The binder covered a surface of ribonuclease P protein component 2 from Thermoprotei where a helix near the C-terminus lay beside a beta strand and its adjoining loop. This patch mixed nonpolar side chains with charged and polar ones. The binder was a nanobody, numbered here sequentially along its chain. None of the designs was made or tested, so all structures and effects on binding are predictions.

Target sequence: MKKIKERKRYLIFKIVGNIEIDKKELDSKISAVIKRLYGIQGLVHSGYKLMVYNRHTKTGIIRCNHKDLDLVRSSLLFLPNVINSGDVNVITIKTSGTLSKAMKSLEKT

Starting nanobody: QVQLQESGGGLVQAGGSLRLSCAASGNILSRYYRGWYRQAPGKEREFVAAIRLSGRTDYADSVKGRFTISRDNAKNTVYLQMNSLKPEDTAVYYCASAFGLYWGQGTQVTVSS

Backbone model:
């Protein structure tokens, strides 16, 4: 049983390319990639959550446990392979330790 | 931890004006990306307008030039001034903060011809 408080990290990302996707579908596809690469255990223990997504700017915030930031980053690099669009890429804009700082960063996009 | 309350909805004739208010309370997330969205019967909720902490504003093309979003930081309240209203503006209007992390209950706007 884990006794240590899980620190959270917030990853601000942008989807680049010609795609129309809403938050629900994006969340489903990211979850599927994490499961494919790291199993259901990876998805559950990473603390992955798609907090917000602005479909107009194609930017959003993912929360995860601090120790699993690389799991999420690698999953986002693979995400174009499960999105049925040829010229889509996902970039990481910034990471932060608090949701409020992540929101401030998201507003600049 | 964030509460949003809309007010100011109602019935108005086409060409008229209406001003919606959204009072917010709670932590700092109540202040980021304050926005208005609307949902007409049988349609998906759509973006209307937003104001960022910096004061920069965004508008849907369908409302540009007719609607103006503004805020009063002291009251943690945002406003949507809706001018030159059309029947197609009829919808439930929702305010939101933090890119839709928090939502109000909605206020009905009905524009009669």
């Amino acid at each position: 049983m884990k006794k240590i408080k899980e620190r959270k990290r917030y990853l601000i990302f942008k989807i680049v390319g010609n795609i129309e996707i809403d938050k629900k579908e994006l969340d489903s596809k990211i979850s599927a990639v994490i499961k494919r690469l790291y199993g259901i255990q990876g998805l559950v223990h990473s603390g992955y959550k798609l907090m917000v997504y602005n479909r107009h700017t194609k930017t959003g915030i993912i929360r995860c446990n601090h120790k699993d930031l690389d799991l999420v980053r690698s999953s986002l690099l693979f995400l174009p392979n499960v999105i049925n669009s040829g010229d889509v890429n996902v970039i990481t804009i910034k990471t932060s330790g608090t949701l409020s700082k992540a929101m401030k960063s998201l507003e600049k996009t | 931890q964030v509460q949003l309350q809309e007010s100011g909805g109602g019935l108005v004739q086409a060409g008229g004006s209406l001003r919606l208010s959204c009072a917010a309370s709670g932590n700092i997330l109540s202040r980021y990306y304050r926005g208005w969205y609307r949902q007409a019967p049988g349609k998906e909720r759509e973006f209307v307008a937003a104001i960022r902490l910096s004061g920069r504003t965004d508008y849907a093309d369908s409302v540009k030039g007719r609607f103006t979003i503004s805020r009063d930081n002291a009251k943690n309240t945002v406003y949507l001034q809706m001018n030159s209203l059309k029947p197609e503006d009829t919808a439930v209007y929702y305010c939101a903060s933090a890119f839709g992390l928090y939502w109000g209950q909605g206020t009905q706007v009905t524009v009669s011809s």

Initially, all three complementarity-determining regions (CDRs) reached the target. CDR1 lay along the helix at Leu99, Met103, Lys104 and Glu107, CDR2 formed hydrogen bonds with Glu107, and CDR3 spanned the helix and the strand bearing Val52 and Asn54. This design served as the first running best.

The first mutant combined L29T, R52Y and L53A. Leu29 of CDR1 had rested against target Leu99 and Met103. In CDR2, Arg52 had hydrogen-bonded to the backbone of target Glu107, while Leu53 had bonded to that glutamate through its own backbone. The mutant ranked far lower than the starting design and could not be placed reliably on the target. Losing a positive hydrogen-bond donor beside Glu107 may have contributed, although the three effects were inseparable.

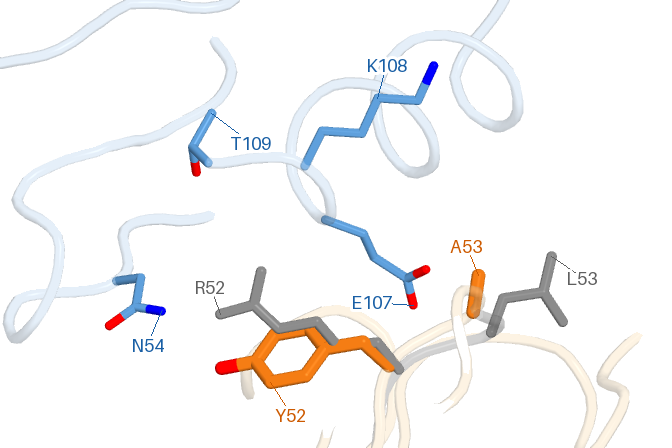
R52Y and L53A are overlaid on the earlier pose, with old side chains in gray, new ones in orange, and target Asn54, Glu107, Lys108 and Thr109 in blue. The close-ups each come from a single predicted structure, whose polar contacts are dashed; the text goes by what most predictions agree on, which may be fewer bonds.

Y32E and Y33R altered neighboring CDR1 residues. Tyr32 had lain against target Met103, Lys104 and Glu107, and the backbone of Tyr33 had hydrogen-bonded to Glu107. Predicted binding was greatly reduced. No dependable complex emerged, possibly because glutamate at position 32 replaced a broad packing surface with a negative charge near target Glu107.

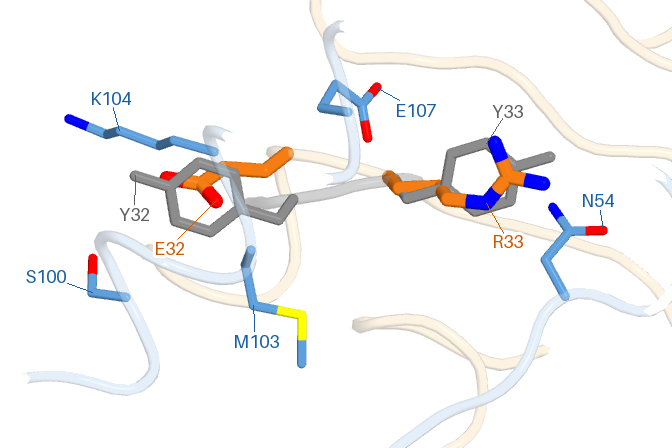
Y32E and Y33R are shown with target Met103, Lys104 and Glu107.

Y32T, L53Y and L101F changed one residue in each CDR. Tyr32 had covered the helix, the Leu53 backbone had bonded to target Glu107, and Leu101 of CDR3 had touched target Val52 and Met103. This combination was far inferior by the score, and its binding geometry was uncertain. Threonine probably covered too little of the helix, but either larger residue might also have fitted poorly.

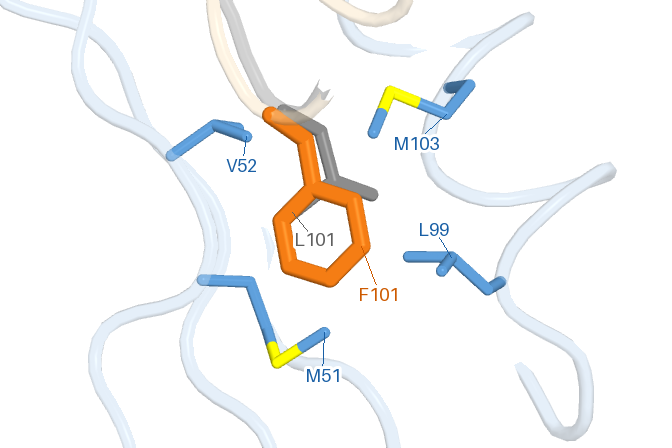
L101F is superimposed on the earlier pose beside target Met51, Val52, Leu99 and Met103.

Y32F removed only the hydroxyl from the ring that contacted target Met103, Lys104 and Glu107. The substitution was predicted to be beneficial and was carried forward. Phe32 kept those contacts and also reached target Ser100. The site apparently suited a nonpolar ring, which can pack against methionine and against the hydrocarbon portions of lysine and glutamate without burying a polar group.

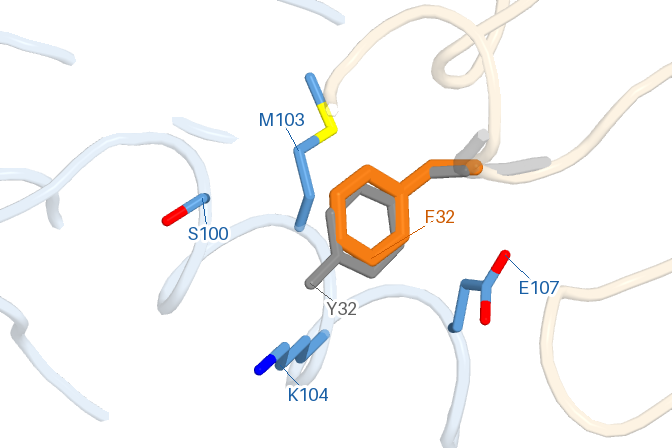
Y32F is shown against target Ser100, Met103, Lys104 and Glu107.

In this new background, F32K and F99E replaced two rings with charged side chains. Phe32 had lain on the helix, and Phe99 of CDR3 had contacted target Val52, Asn54, Leu106 and Glu107. The mutant ranked much lower than the running best, with no convincing placement. Lost nonpolar packing was a likely cause, perhaps compounded by repulsion between binder Glu99 and target Glu107.

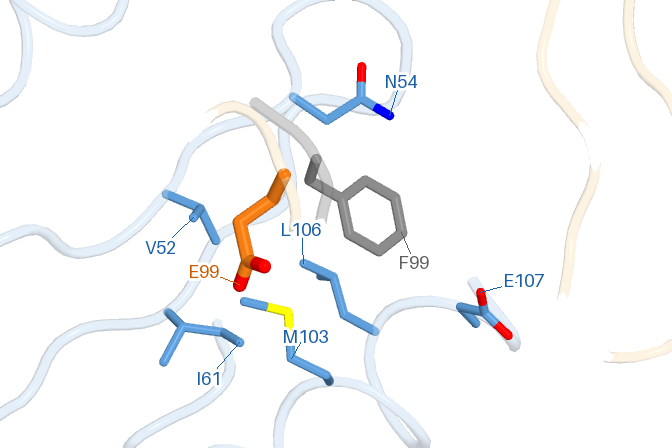
F99E is overlaid on the earlier pose among target Val52, Asn54, Leu106 and Glu107.

Y33K and L101R introduced two positive charges. Tyr33 had made its backbone bond to target Glu107, and Leu101 had met target Val52 and Met103. The pair was predicted to be strongly deleterious. Without a reliable complex, the contacts offered no explanation, and neither substitution could be blamed alone.

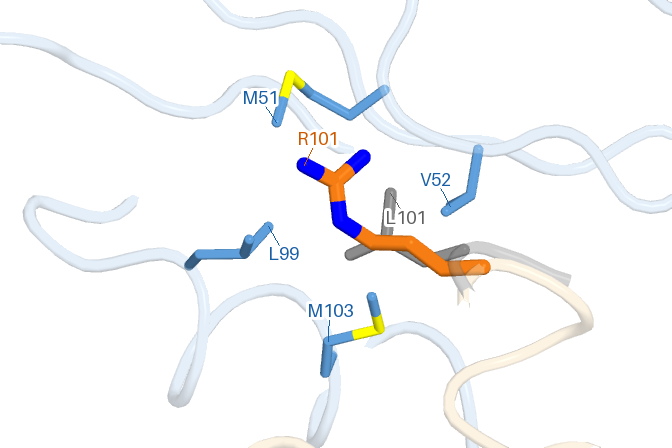
L101R appears beside target Met51, Val52, Leu99 and Met103.

Another mutant carried L53H, S54R and F99N. In CDR2, Leu53 had bonded to target Glu107 through its backbone and Ser54 had only grazed it, while binder Phe99 had bridged strand and helix. Predicted binding was sharply reduced, and the nanobody's position was unresolved. A small, polar asparagine may have been unable to fill the space left by the ring.

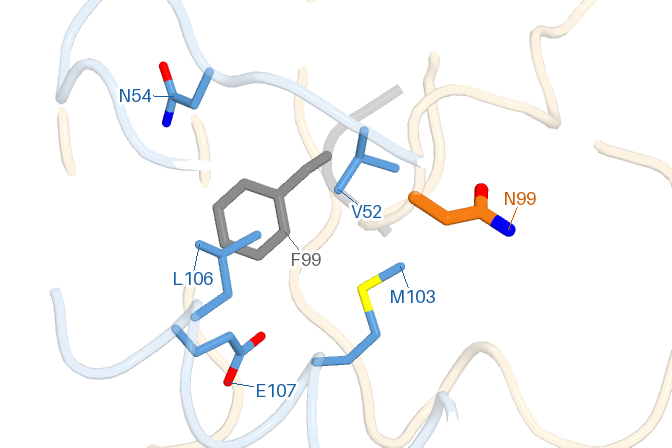
F99N is laid onto the earlier pose near target Val52, Asn54, Leu106 and Glu107.

L29M, F99L and L101V exchanged hydrophobic residues for others of the same class. Binder Leu29 had touched target Leu99, Phe99 had spanned strand and helix, and Leu101 had contacted target Val52 and Met103. By the score, the result was far inferior. It yielded no trustworthy arrangement, suggesting that size and shape mattered as well as hydrophobicity, since both CDR3 side chains had become smaller.

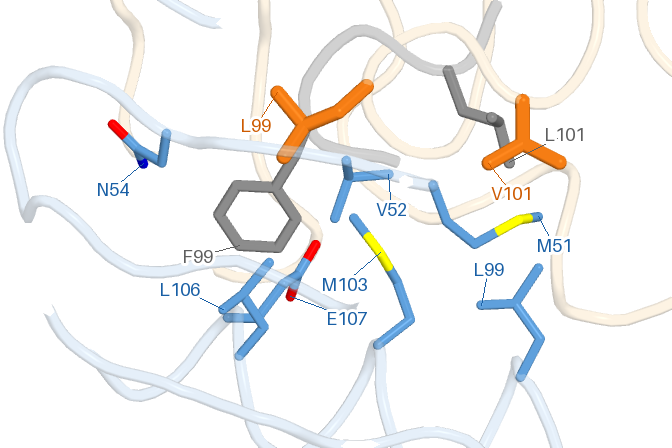
F99L and L101V are shown with target Val52, Asn54, Met103 and Leu106.

I28R and L29V both fell in CDR1, where Ile28 had only brushed target Ser100 and Leu29 had rested on target Leu99. Predicted binding was improved, and this mutant became the running best. Val29 contacted target Leu99, Ser100 and Met103, whereas Arg28 had no persistent partner on the target. The compact valine may have let the loop settle against the helix, and arginine may have suited an exposed position, but their contributions were not separated.

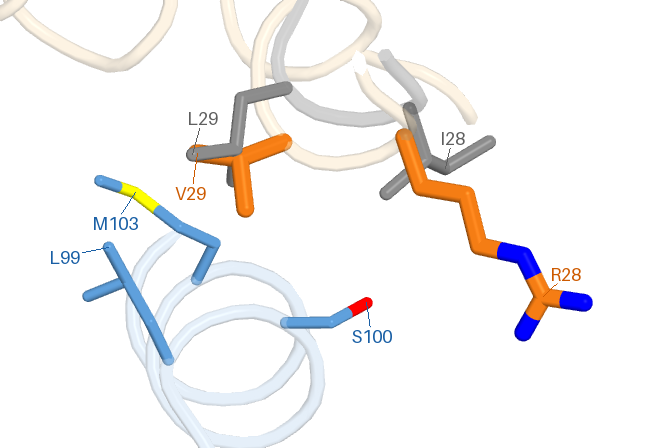
I28R and L29V appear alongside target Leu99, Ser100 and Met103.

F99Y added a hydroxyl to the CDR3 ring, which now lay against target Val52, Met103, Leu106 and Glu107. The mutant ranked lower and was not retained. Tyr99 touched the same residues, so the contacts did not account for the difference. One possibility was that, in this background, the hydroxyl lost access to water without gaining a hydrogen bond to the target.

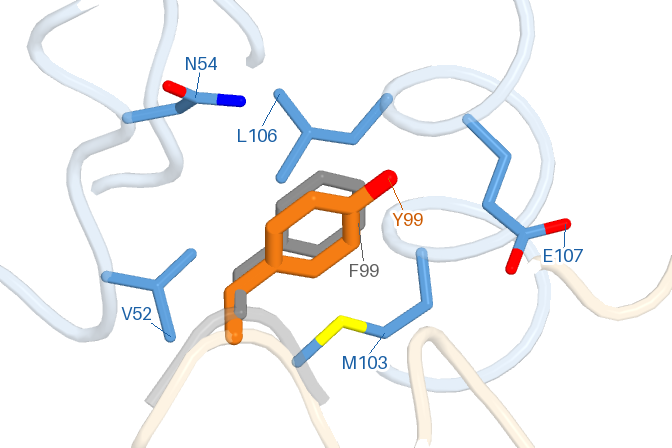
F99Y is shown among target Val52, Asn54, Met103, Leu106 and Glu107.

F32Y restored the original tyrosine, and the accompanying L101I shifted a side-chain branch toward the backbone. Phe32 had contacted target Met103, Lys104 and Glu107, while Leu101 had lain on target Met51 and Val52. Together the substitutions were predicted to be highly deleterious, leaving no well-defined complex. The reversion probably surrendered its earlier gain, and isoleucine may have added a poor fit against the strand.

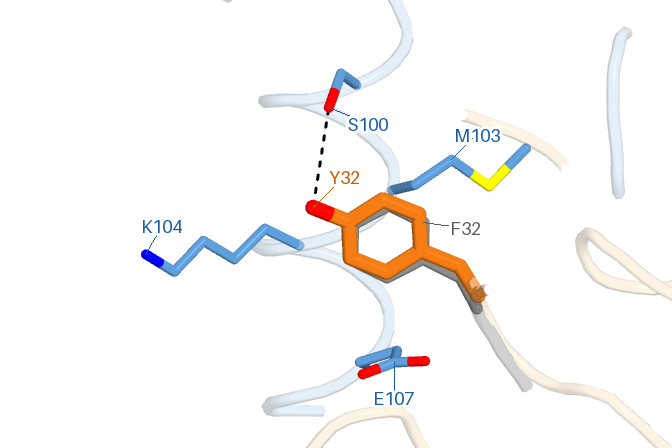
F32Y appears with target Ser100, Met103, Lys104 and Glu107.

R52H and F99V shortened two side chains near target Glu107. Binder Arg52 had bonded to its backbone, and Phe99 had packed against it and against target Val52, Met103 and Leu106. This mutant ranked far lower and lacked a credible binding orientation. Histidine probably could not match the reach of arginine, nor valine the area of a ring.

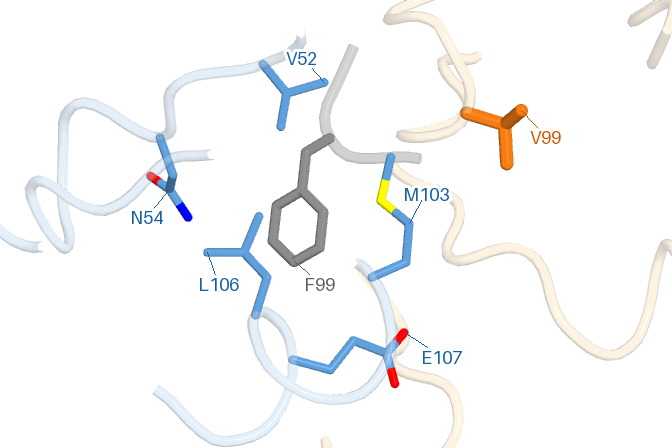
F99V is superimposed on the earlier pose with target Val52, Met103, Leu106 and Glu107.

F32R and A98G changed Phe32 of CDR1 and Ala98 of CDR3, both of which had touched target Met103. Predicted binding was greatly reduced. The model gave no secure placement, plausibly because removing a ring and a methyl group stripped nonpolar cover from the methionine. Glycine may also have loosened CDR3.

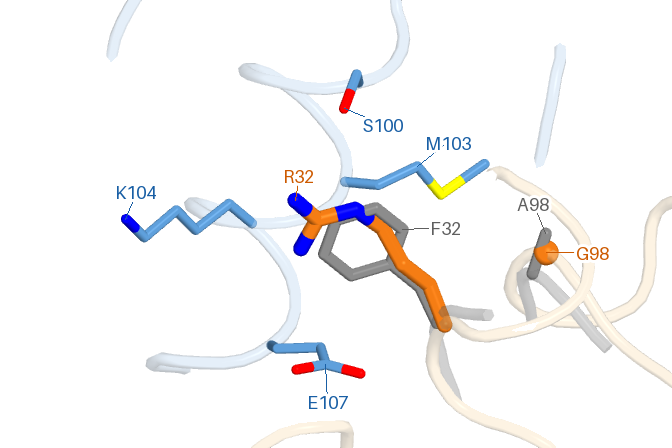
F32R and A98G are overlaid on the earlier pose beside target Ser100, Met103, Lys104 and Glu107.

F32R was next combined with Y33N and R52I. All three old residues had engaged target Glu107: Phe32 by packing, Tyr33 by a backbone hydrogen bond, and Arg52 by both packing and hydrogen bonding. The mutant was greatly inferior by the score, and its contacts could not be assigned reliably. The substitutions probably disrupted the cluster around that glutamate.

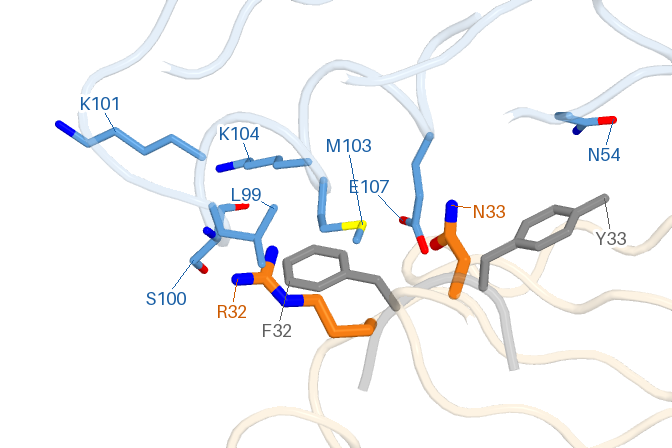
F32R and Y33N are shown near target Asn54, Met103, Lys104 and Glu107.

V29Y, F32L and R52N affected contacts along the helix. Val29 had touched target Leu99, Ser100 and Met103, Phe32 had covered target Met103, Lys104 and Glu107, and Arg52 had bonded to the Glu107 backbone. The set was predicted to be severely deleterious, and no clear binding mode was found. Crowding at position 29, diminished packing at 32 and insufficient reach at 52 were all possible causes.

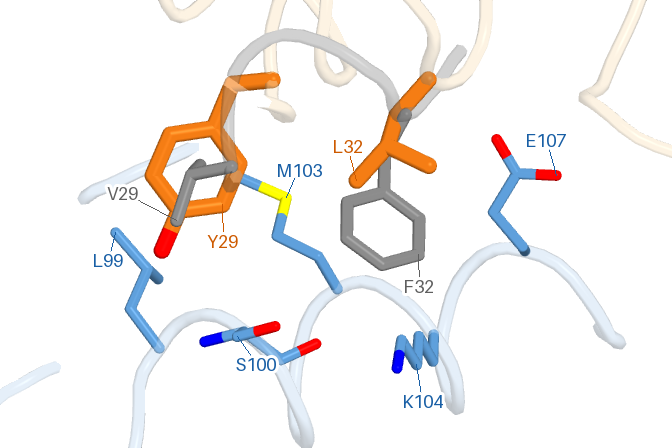
V29Y and F32L appear with target Leu99, Ser100, Met103, Lys104 and Glu107.

V29L, F99Y and L101R joined a CDR1 reversion to two CDR3 substitutions. Val29 had contacted target Leu99, Ser100 and Met103, Phe99 had lain on target Val52, Met103, Leu106 and Glu107, and Leu101 had touched target Met51 and Val52. The mutant ranked higher and became the running best.

Leu29 now met target Leu99 and Ser100. Tyr99 packed against target Asn54 and Leu106 and hydrogen-bonded to the backbones of Leu106 and Glu107, as well as to the Glu107 side chain. Arg101 bonded to the backbone of target Met51 while keeping contact with Val52. Elsewhere, binder Tyr33 reached target Thr57 and framework Tyr37 bonded to target Asn54, although binder Arg31 approached the similarly charged target Lys104. F99Y had ranked lower alone, and L101R far lower with Y33K, so their effects appeared to depend on context. A shift in the nanobody's seating may have supplied partners for both polar side chains, but no single substitution could be credited.

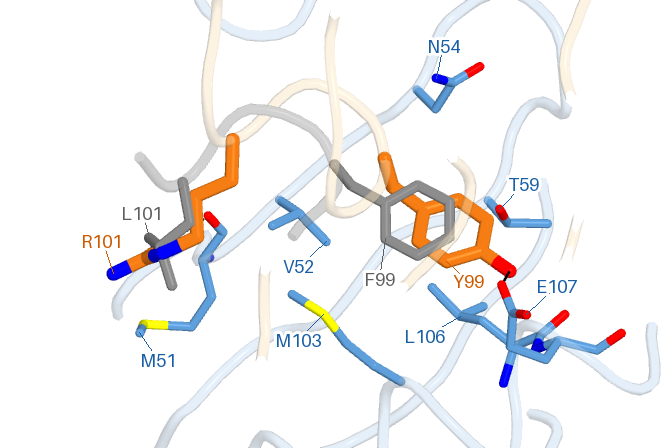
F99Y and L101R are shown with target Met51, Val52, Asn54, Leu106 and Glu107.

This mutant was the best design overall and ranked far higher than the starting nanobody. It carried I28R, Y32F, F99Y and L101R, with position 29 returned to leucine. Its confidently predicted interface also included framework Phe47 against target His56 and a hydrogen bond from CDR2 Arg56 to the backbone of target Thr109.

Final nanobody: QVQLQESGGGLVQAGGSLRLSCAASGNRLSRFYRGWYRQAPGKEREFVAAIRLSGRTDYADSVKGRFTISRDNAKNTVYLQMNSLKPEDTAVYYCASAYGRYWGQGTQVTVSS

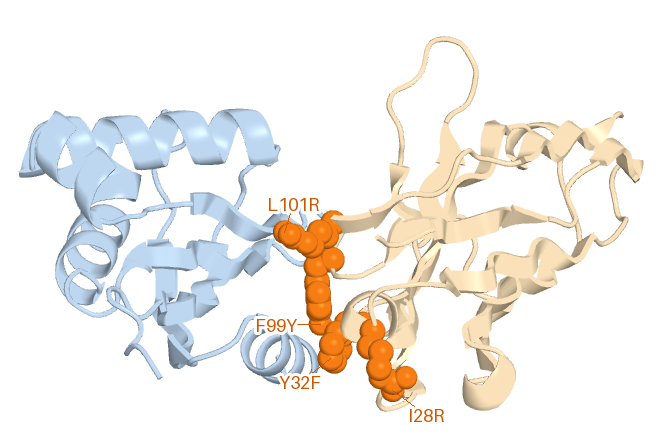
The final complex is shown with the target in pale blue, the binder in pale orange, and side chains that differ from the start as orange spheres.

The predictions favored a binder that covered target Met103 with nonpolar groups and surrounded target Glu107 with hydrogen bonds. Along the helix, this meant phenylalanine at binder position 32, the only gain isolated by a single substitution, supported by leucine or valine at 29 and alanine at 98. Binder Arg52 and the backbones of residues 33 and 53 engaged the glutamate. In CDR3, the favored designs kept an aromatic ring at 99, either phenylalanine with Leu101 or, in the best design, hydrogen-bonded tyrosine with Arg101 reaching the target's strand. The predictions disfavored combinations that put small or charged residues at 32 or 99 or replaced Tyr33 or Arg52, and they suggested avoiding a hydroxyl on either the 32 or 99 ring unless it had a partner on the target.